The target was a peptidase A2 domain-containing protein from Leptolyngbyaceae, with the sequence: MSSKSIYRLQRYGTLFILRAVVMGETEDSRVLRLLVDTGSSFTVLSATILREIGCQADLSTRKISIMAAGGMIQAPTLQVPSFHCLGQQVENFRAIALDLPFNPLVNGLLGVDFLDRCGAVIDIKKSEIRVQPE

The starting nanobody, numbered sequentially along its chain, was: QVQLQESGGGLVQAGGSLRLSCAASGRTFGLSTMGWYRQAPGKERELVATIDLAGYTNYADSVRGRFTIARDNAKNTVYLQMNSLNPEDTAVYYCNALRRLFSSGRVYDYWGQGTQVTVSS

Predicted starting complex, target first:
Amino acid sequence: MSSKSIYRLQRYGTLFILRAVVMGETEDSRVLRLLVDTGSSFTVLSATILREIGCQADLSTRKISIMAAGGMIQAPTLQVPSFHCLGQQVENFRAIALDLPFNPLVNGLLGVDFLDRCGAVIDIKKSEIRVQPE
Amino acid sequence: QVQLQESGGGLVQAGGSLRLSCAASGRTFGLSTMGWYRQAPGKERELVATIDLAGYTNYADSVRGRFTIARDNAKNTVYLQMNSLNPEDTAVYYCNALRRLFSSGRVYDYWGQGTQVTVSS
Repeated sequence: MSSKSIYRLQRYGTLFILRAVVMGETEDSRVLRLLVDTGSSFTVLSATILREIGCQADLSTRKISIMAAGGMIQAPTLQVPSFHCLGQQVENFRAIALDLPFNPLVNGLLGVDFLDRCGAVIDIKKSEIRVQPE
Repeated sequence: QVQLQESGGGLVQAGGSLRLSCAASGRTFGLSTMGWYRQAPGKERELVATIDLAGYTNYADSVRGRFTIARDNAKNTVYLQMNSLNPEDTAVYYCNALRRLFSSGRVYDYWGQGTQVTVSS
């Protein structure tokens, strides 16, 4: 019997990283390396990469306050036309658009907003995520 | 509109190798999970291998270690390298492009016409 949507995570010390894909309105896509982060309520995607696919803030863009290493900051939330992660492709996915100055190997954080959506079970010992069938 | 064209099938001796190709027309190749399925006479179509947009692969247990799926997004082409073939691999092999949209629930599911693979003993 084949596996039901098990994804191997790349491990760097205590960090777990996976690949996701974002796509803009022009069907240009980018692969993102996301830190799996159960401590973040929201998924955070590189503002630089989102701008490259045509997703950027303007004066009307909703912003939220988030706690970062240097204190509270304002960050825009953007709808991304397509977000593919852990076998699910989500249209009009809302994420925080922010370039985080922590690990040059990652382009954002995969937060609980997405992990809960796909019923994720994180197996730290095996370095994998299992997703629930819908 | 996506059209899928398989090639590379044929007759091969047991223990041999074949490489199947599937060329996709249209601009949605990069939005799809690509896959190979097969159907032997009198049997149901079964999954062989998939590769998603991010490069994650999945294989049927019966082909793991012998078959390799790969995608070339610049050429809009997916490949299936089949090694150590045996007569039980004889089937029509179909290319599949799948895009499942979570929010809307829409499924875009495209199939090629198939290419015959025959493995003789």

All structures and effects on binding below were computed predictions, and none was confirmed by experiment.

The first mutant changed R to H at position 99, in the binder's CDR3. The modeled complex suggested that this loosened binding relative to the template, meaning the best design so far, here the starting nanobody. R99 had rested against the target's Q89, whereas histidine made no lasting contact, probably because it was too short to reach.

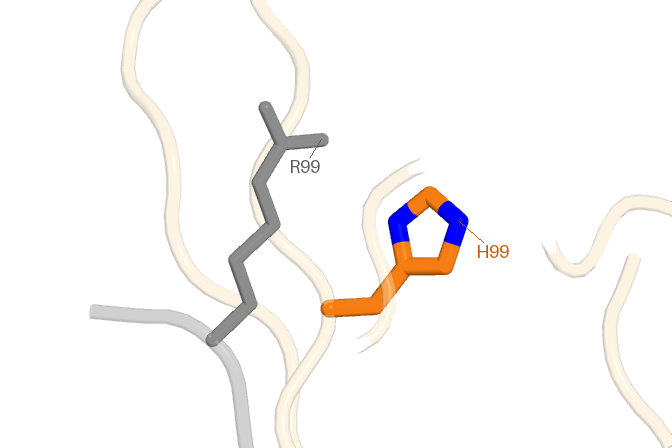
R to H at position 99, with the old binder laid onto the new pose, the old side chain gray and the new one orange; target residues, blue in the close-ups, are too distant to be drawn here. Here and below, any dashes link polar atoms that lie close in one sampled model; the text goes by what most predictions agree on, which may be fewer bonds.

With Y to R at position 56 and L to F at position 101 swapped in, the nanobody ended up a far weaker predicted binder. In CDR2, Y56 had lain against the target's Y7 and R19 and hydrogen-bonded to the R19 backbone, while L101 had touched the target's Q89 and E91. The mutant could not be placed reliably. Arginine beside R19 may have been repelled, but either mutation could have been responsible.

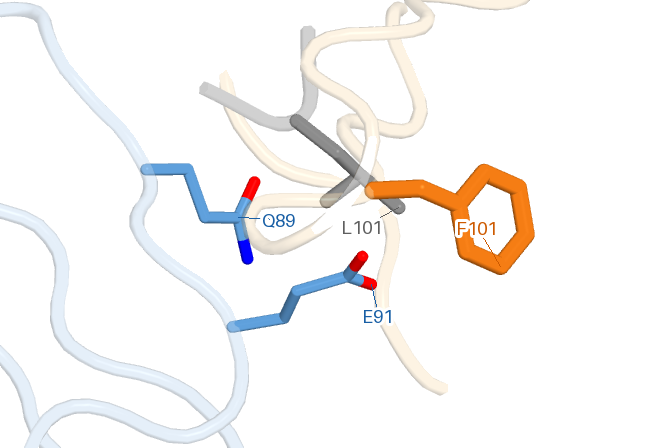
L to F at position 101, with the mutant laid onto the template's pose near target Q89 and E91.

The mutant with Y to F at position 56 and L to Y at position 101 was expected to bind much more weakly than the template. Its position on the target was again uncertain. Phenylalanine kept the ring but lacked the hydroxyl, the likely partner of the target's R19 backbone. A bulkier residue at 101 offered an equally possible explanation.

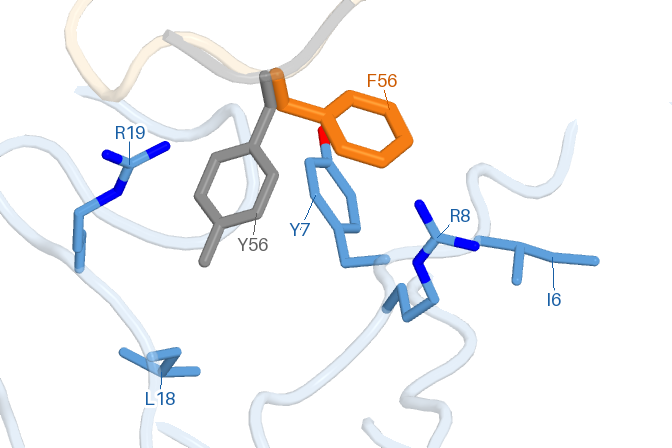
Y to F at position 56, with target I6, Y7, R8, L18 and R19.

Next came G to V at position 55 with Y to F at position 56; predicted affinity fell sharply. No dependable pose emerged, although L101 was intact this time. G55 had only grazed the target's R19, but glycine permits backbone angles that valine resists, so a distorted CDR2 turn could have added to the loss of the hydroxyl.

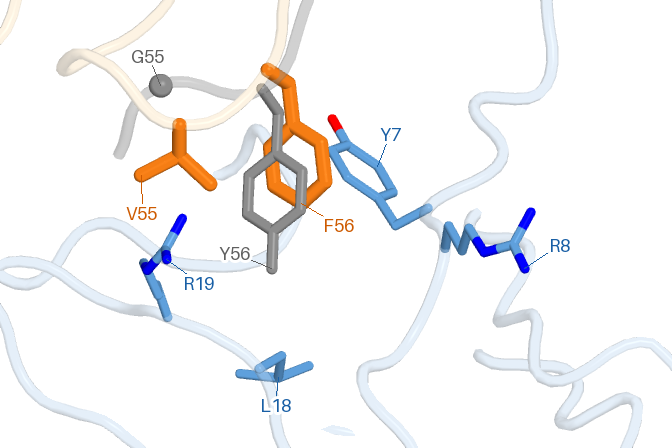
G to V at position 55 and Y to F at position 56, with target Y7, R8, L18 and R19.

D to E at position 52 could be thought of as roughly neutral for predicted binding, and the template stayed. D52 had hydrogen-bonded to the target's H84; the longer glutamate instead touched and hydrogen-bonded to the target's Y7. The pose shifted, so that the binder's L31 left the target's M23 while its F29 settled against M23, E27 and S82. Gains and losses apparently balanced.

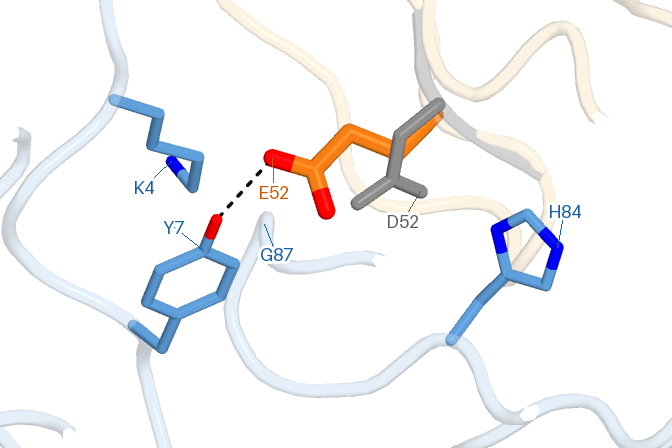
D to E at position 52, with target K4, Y7, H84 and G87.

Put simply, R to L at position 99 made the binder stick less tightly in the model. Leucine lost the contact with the target's Q89, the pose moved, and the binder's L31 came away from the target's M23. Since histidine had also fallen short, this position seemed to need the reach of arginine's long, polar side chain.

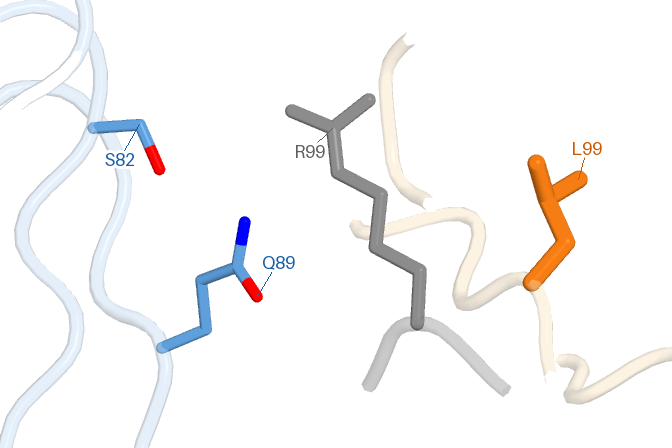
R to L at position 99, with target S82 and Q89.

For Y to L at position 56 with S to Q at position 104, modeling suggested much looser binding and gave no trustworthy arrangement of the complex. S104 had merely brushed the target's E91, whereas leucine at 56 removed both the ring and the hydroxyl from beside the target's Y7 and R19. That made position 56 the likelier cause, though it was not tested alone.

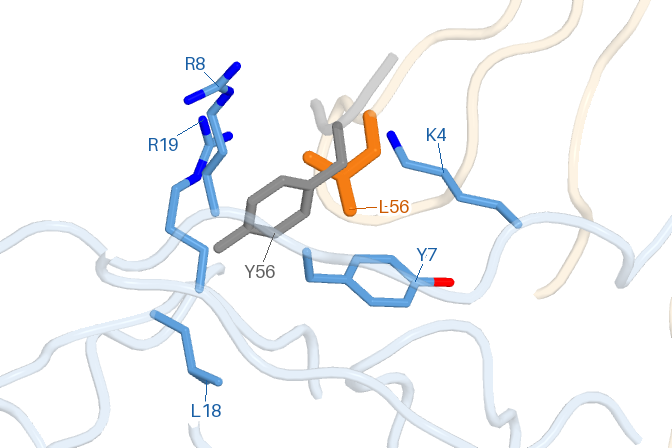
Y to L at position 56, with target K4, Y7, R8, L18 and R19.

Swapping in T to S at position 28, L to H at 53, R to H at 100 and F to R at 102 left a far weaker predicted binder with no well-defined pose. T28 and R100 had made little or no contact. L53, however, had leaned on the target's V21 and H84, and F102 had sat against its Q88, V90 and E134 while pairing backbones with Q89. Making both hydrophobic residues polar plausibly removed important anchors.

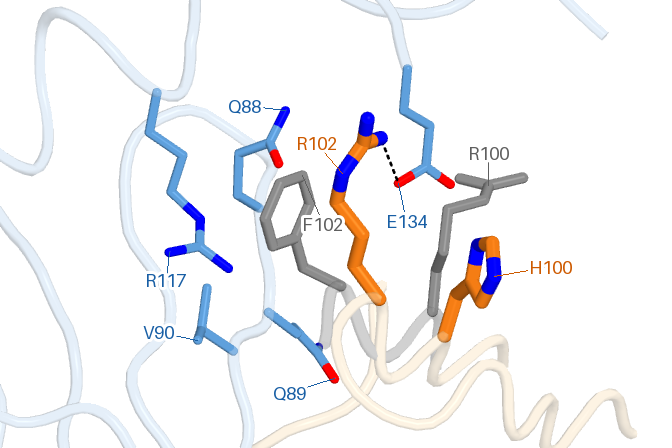
F to R at position 102 and R to H at position 100, with target Q88, Q89, V90, R117 and E134.

The mutant with S to N at position 103 was predicted to bind more strongly than the template. Serine had only skimmed the target's E91, but asparagine hydrogen-bonded to that residue's backbone. The binder's R99 and the backbone of its L31 also gained hydrogen bonds to the target's Q89. The longer amide probably helped seat CDR3 along this strand, and the mutant became the template.

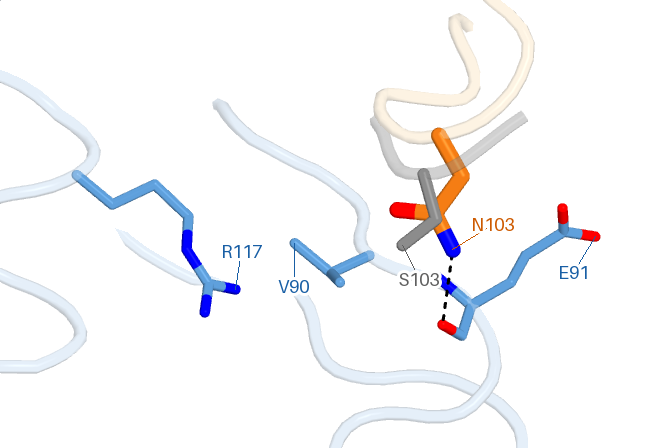
S to N at position 103, with target V90, E91 and R117.

The following mutant carried R to Y at position 100; computed affinity dropped far below the new template's. Both residues made only glancing contact with the target's Q89 and E134, so the contacts did not explain the loss.

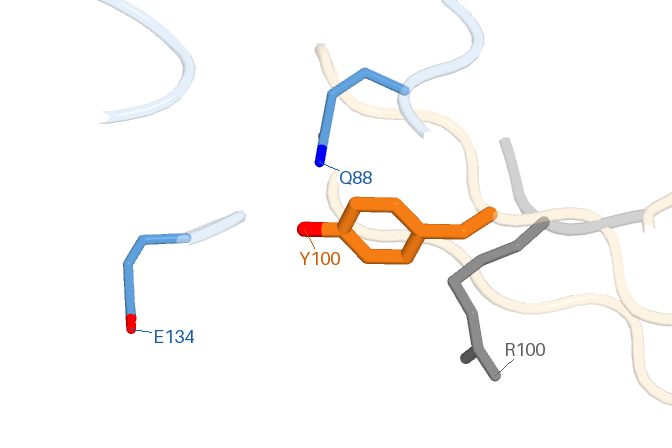
R to Y at position 100, with target Q88 and E134.

A to Q at position 54 amounted to a major downgrade in predicted binding. A54 had nestled against the target's R19 and hydrogen-bonded to it through the backbone. With glutamine, the model no longer settled on a pose. A close backbone contact can leave little room for a side chain, and glutamine was probably too large.

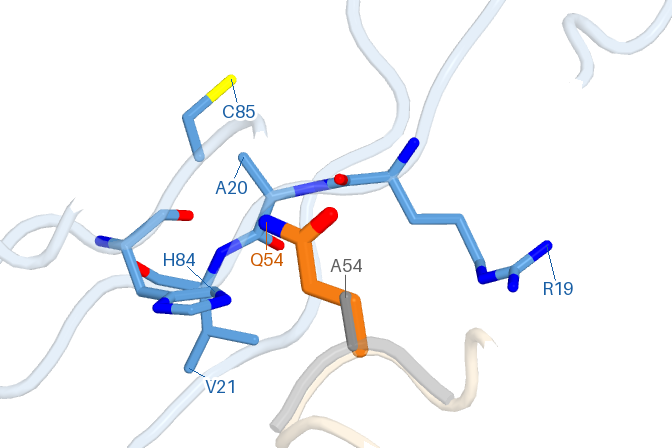
A to Q at position 54, with the mutant laid onto the template's pose near target R19, A20, V21, H84 and C85.

In short, T to R at position 28, N to K at 58, L to E at 98 and F to L at 102 together made the binder stick more tightly in the prediction. Where threonine had been out of contact, R28 formed a salt bridge with the target's E25 and lay against E27. L102 kept the backbone pairing with the target's Q89 and the contacts with Q88, V90 and R117, and exchanged E134 for the more hydrophobic F114 and C118. K58 was peripheral, and E98 had no regular partner.

The pose also shifted. The binder's F29 met the target's P81 and S82, and its R99 formed a salt bridge with E91, while its L31 lost M23 and Q89 and its D52 lost H84. Better charge pairing and hydrophobic fit were plausible reasons for the gain, but no single mutation could be credited. All four entered the template.

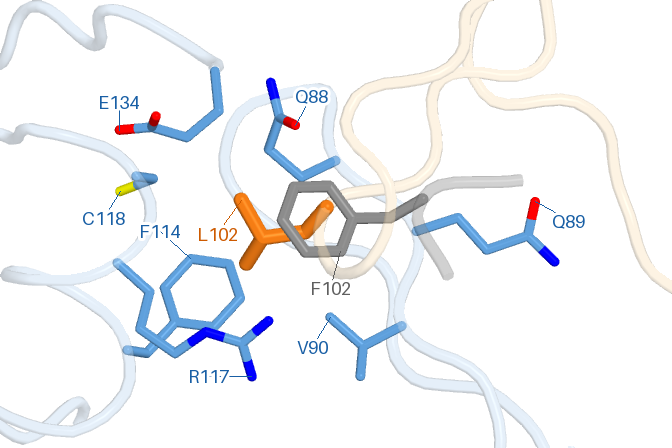
F to L at position 102, with target Q88, Q89, V90, F114, R117, C118 and E134.

The modeled complex suggested that S to R at position 32 greatly loosened binding. Serine had sat lightly beside the target's H84, G87 and Q89. Arginine gained a hydrogen bond to the G87 backbone, but the binder's R28 lost its salt bridge to E25, and F29 left P81 and S82. The large side chain seemed to have displaced CDR1, costing more than its new bond was worth.

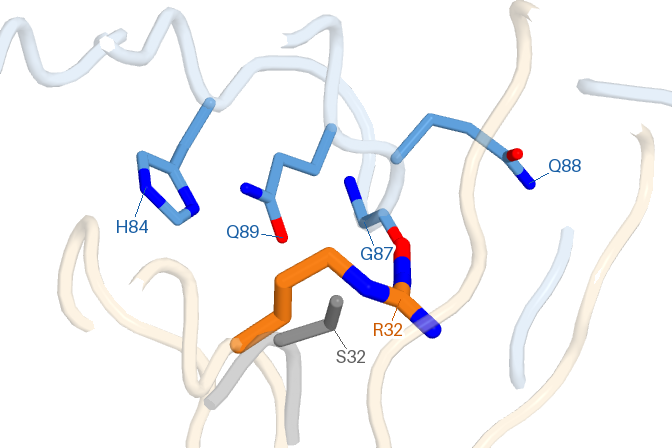
S to R at position 32, with target H84, G87, Q88 and Q89.

With S to K at position 32, T to Q at 33, Y to R at 56 and N to E at 103, the nanobody ended up a much weaker predicted binder that could not be docked with confidence. T33 had made no consistent contact, but the other mutations put a long side chain at 32, removed Y56 from the target's Y7 and R19, and replaced an asparagine that by now hydrogen-bonded to the target's R117. Their effects could not be separated.

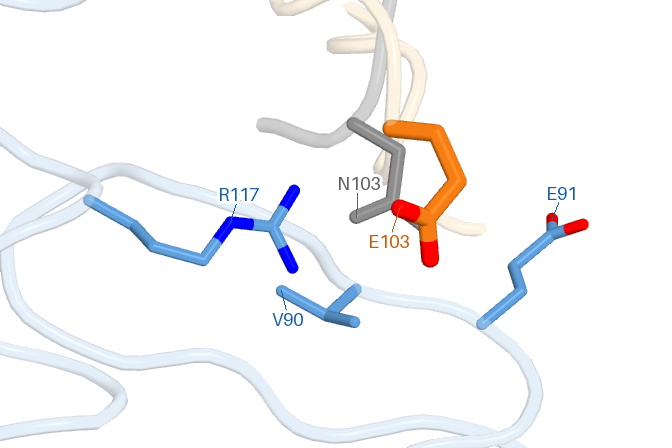
N to E at position 103, with the mutant laid onto the template's pose near target V90, E91 and R117.

The mutant with R to I at position 28, S to N at 32, R to K at 100 and L to F at 102 was expected to bind far more weakly than the template. Isoleucine could not keep the salt bridge to the target's E25. K100 retained the contact with Q88 and the backbone pairing with Q89 that R100 had acquired, but lost the target's P133. The binder's R99 also lost E91, and L101 lost Q89. N32 gained hydrogen bonds to the target's H84 and G87, and F102 matched leucine's contacts, so the lost salt bridges were a plausible cause.

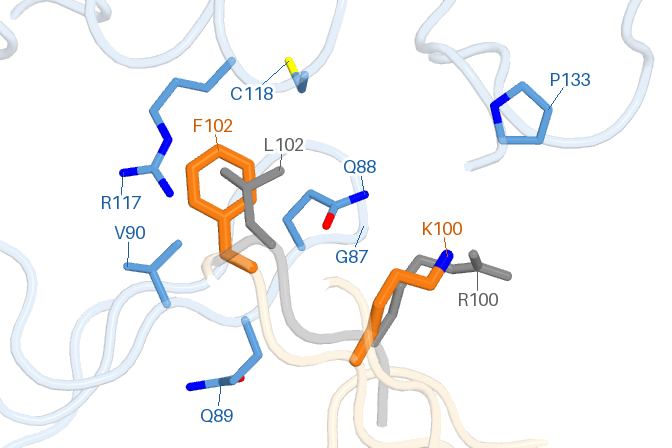
L to F at position 102 and R to K at position 100, with target G87, Q88, Q89, V90, R117, C118 and P133.

Another mutant combined L to G at position 101 with L to E at position 102; modeled affinity decreased steeply. Glycine gave up the contact with the target's Q89. Glutamate left the site around the target's V90, F114 and C118 and lay beside E91, where like charges would repel. The salt bridges from the binder's R28 and R99 disappeared too, as did F29's contact with P81, suggesting that the CDR3 tip had supported the wider interface.

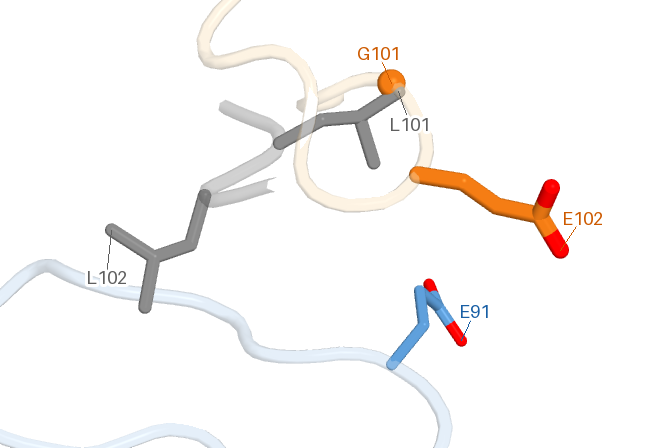
L to E at position 102 and L to G at position 101, with the old binder laid onto the new pose near target E91.

L to I at position 31 with D to N at position 109 counted as an upgrade to predicted binding. Neither position held a steady contact before or after. Elsewhere, the binder's R28 gained a salt bridge with the target's E27, and the backbone of L102 gained a hydrogen bond to the target's R117. The effect was presumably indirect, perhaps through loop shape or the removal of a negative charge. Both mutations were carried forward.

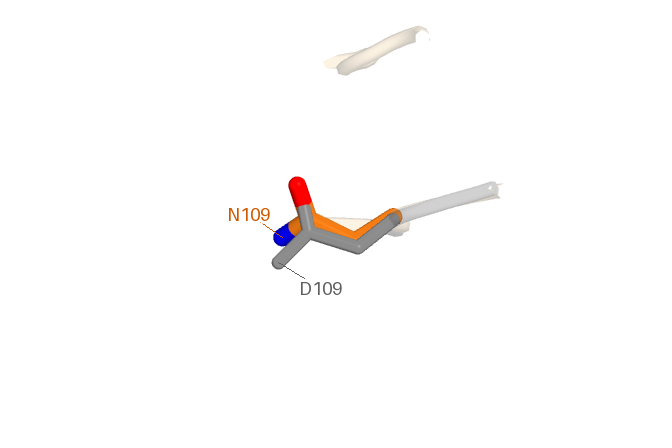
D to N at position 109, with no target residue near enough to be drawn.

Put simply, R to H at position 27, R to K at 28, G to Q at 30 and L to I at 102 made the binder stick much less tightly in the model. H27 lost a faint contact with the target's E91. K28, despite keeping its charge, lost arginine's hold on the target's E25 and E27, and the binder's F29 left P81 and S82. Q30 gained firmer contact with the target's M23 and Q89, while I102 filled the same site as leucine but lacked the backbone bond to R117. A disturbed CDR1 seemed likely, though no mutation was isolated.

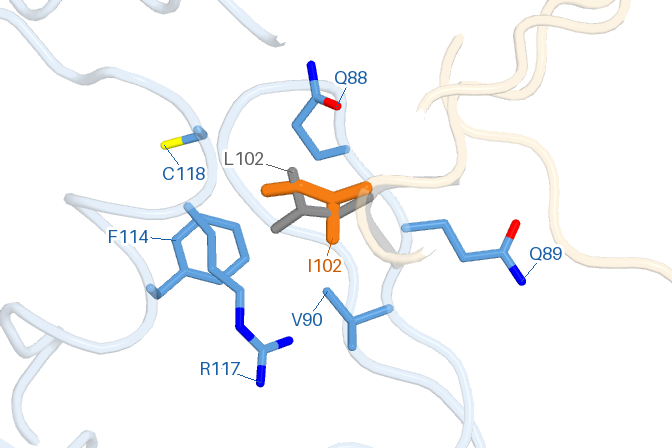
L to I at position 102, with target Q88, Q89, V90, F114, R117 and C118.

The best design was therefore the template carrying T to R at position 28, L to I at 31, N to K at 58, L to E at 98, F to L at 102, S to N at 103 and D to N at 109. It had a confidently modeled interface and was predicted to bind far better than the starting nanobody.

Its sequence was: QVQLQESGGGLVQAGGSLRLSCAASGRRFGISTMGWYRQAPGKERELVATIDLAGYTKYADSVRGRFTIARDNAKNTVYLQMNSLNPEDTAVYYCNAERRLLNSGRVYNYWGQGTQVTVSS

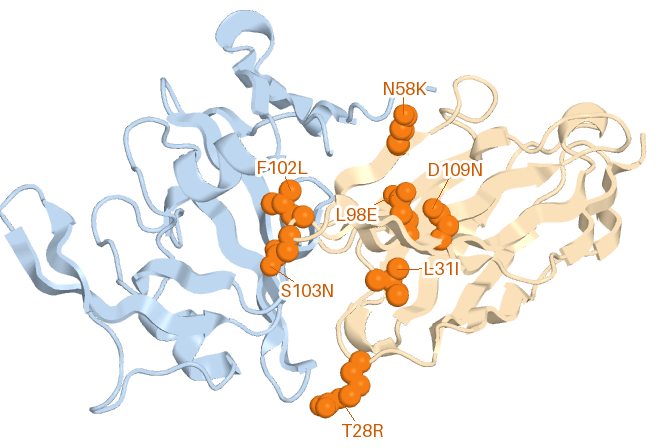
The whole final complex, with the target pale blue, the binder pale orange and the side chains that differ from the start as orange spheres.

Overall, the predictions favored a binder that gripped this target with all three loops. In CDR3, that meant backbone pairing with the target's Q89 from positions 100 and 102, and a hydrophobic side chain at 102, leucine in the best design, against V90, F114 and C118. Single mutations supported arginine at 99, which reached the target's Q89 and E91, arginine at 100, and asparagine at 103. L101 added contact with Q89.

In CDR2, the favored arrangement was a small residue at 54 against the target's R19, with leucine at 53 on V21, M23 and H84, and tyrosine at 56 beside Y7 and R19. In CDR1, it was arginine at 28 facing the acidic E25 and E27, with F29 on M23, P81 and S82. The evidence for positions 28, 53, 56, 101 and 102 came only from combined mutations, and F29 was never varied.

The predictions argued against bulky residues at 32 and 54, shorter ones at 99 and tyrosine at 100. Less directly, they argued against replacing Y56, putting a charge at 102, or gaining a local contact at the expense of the hold that CDR1 had on the target.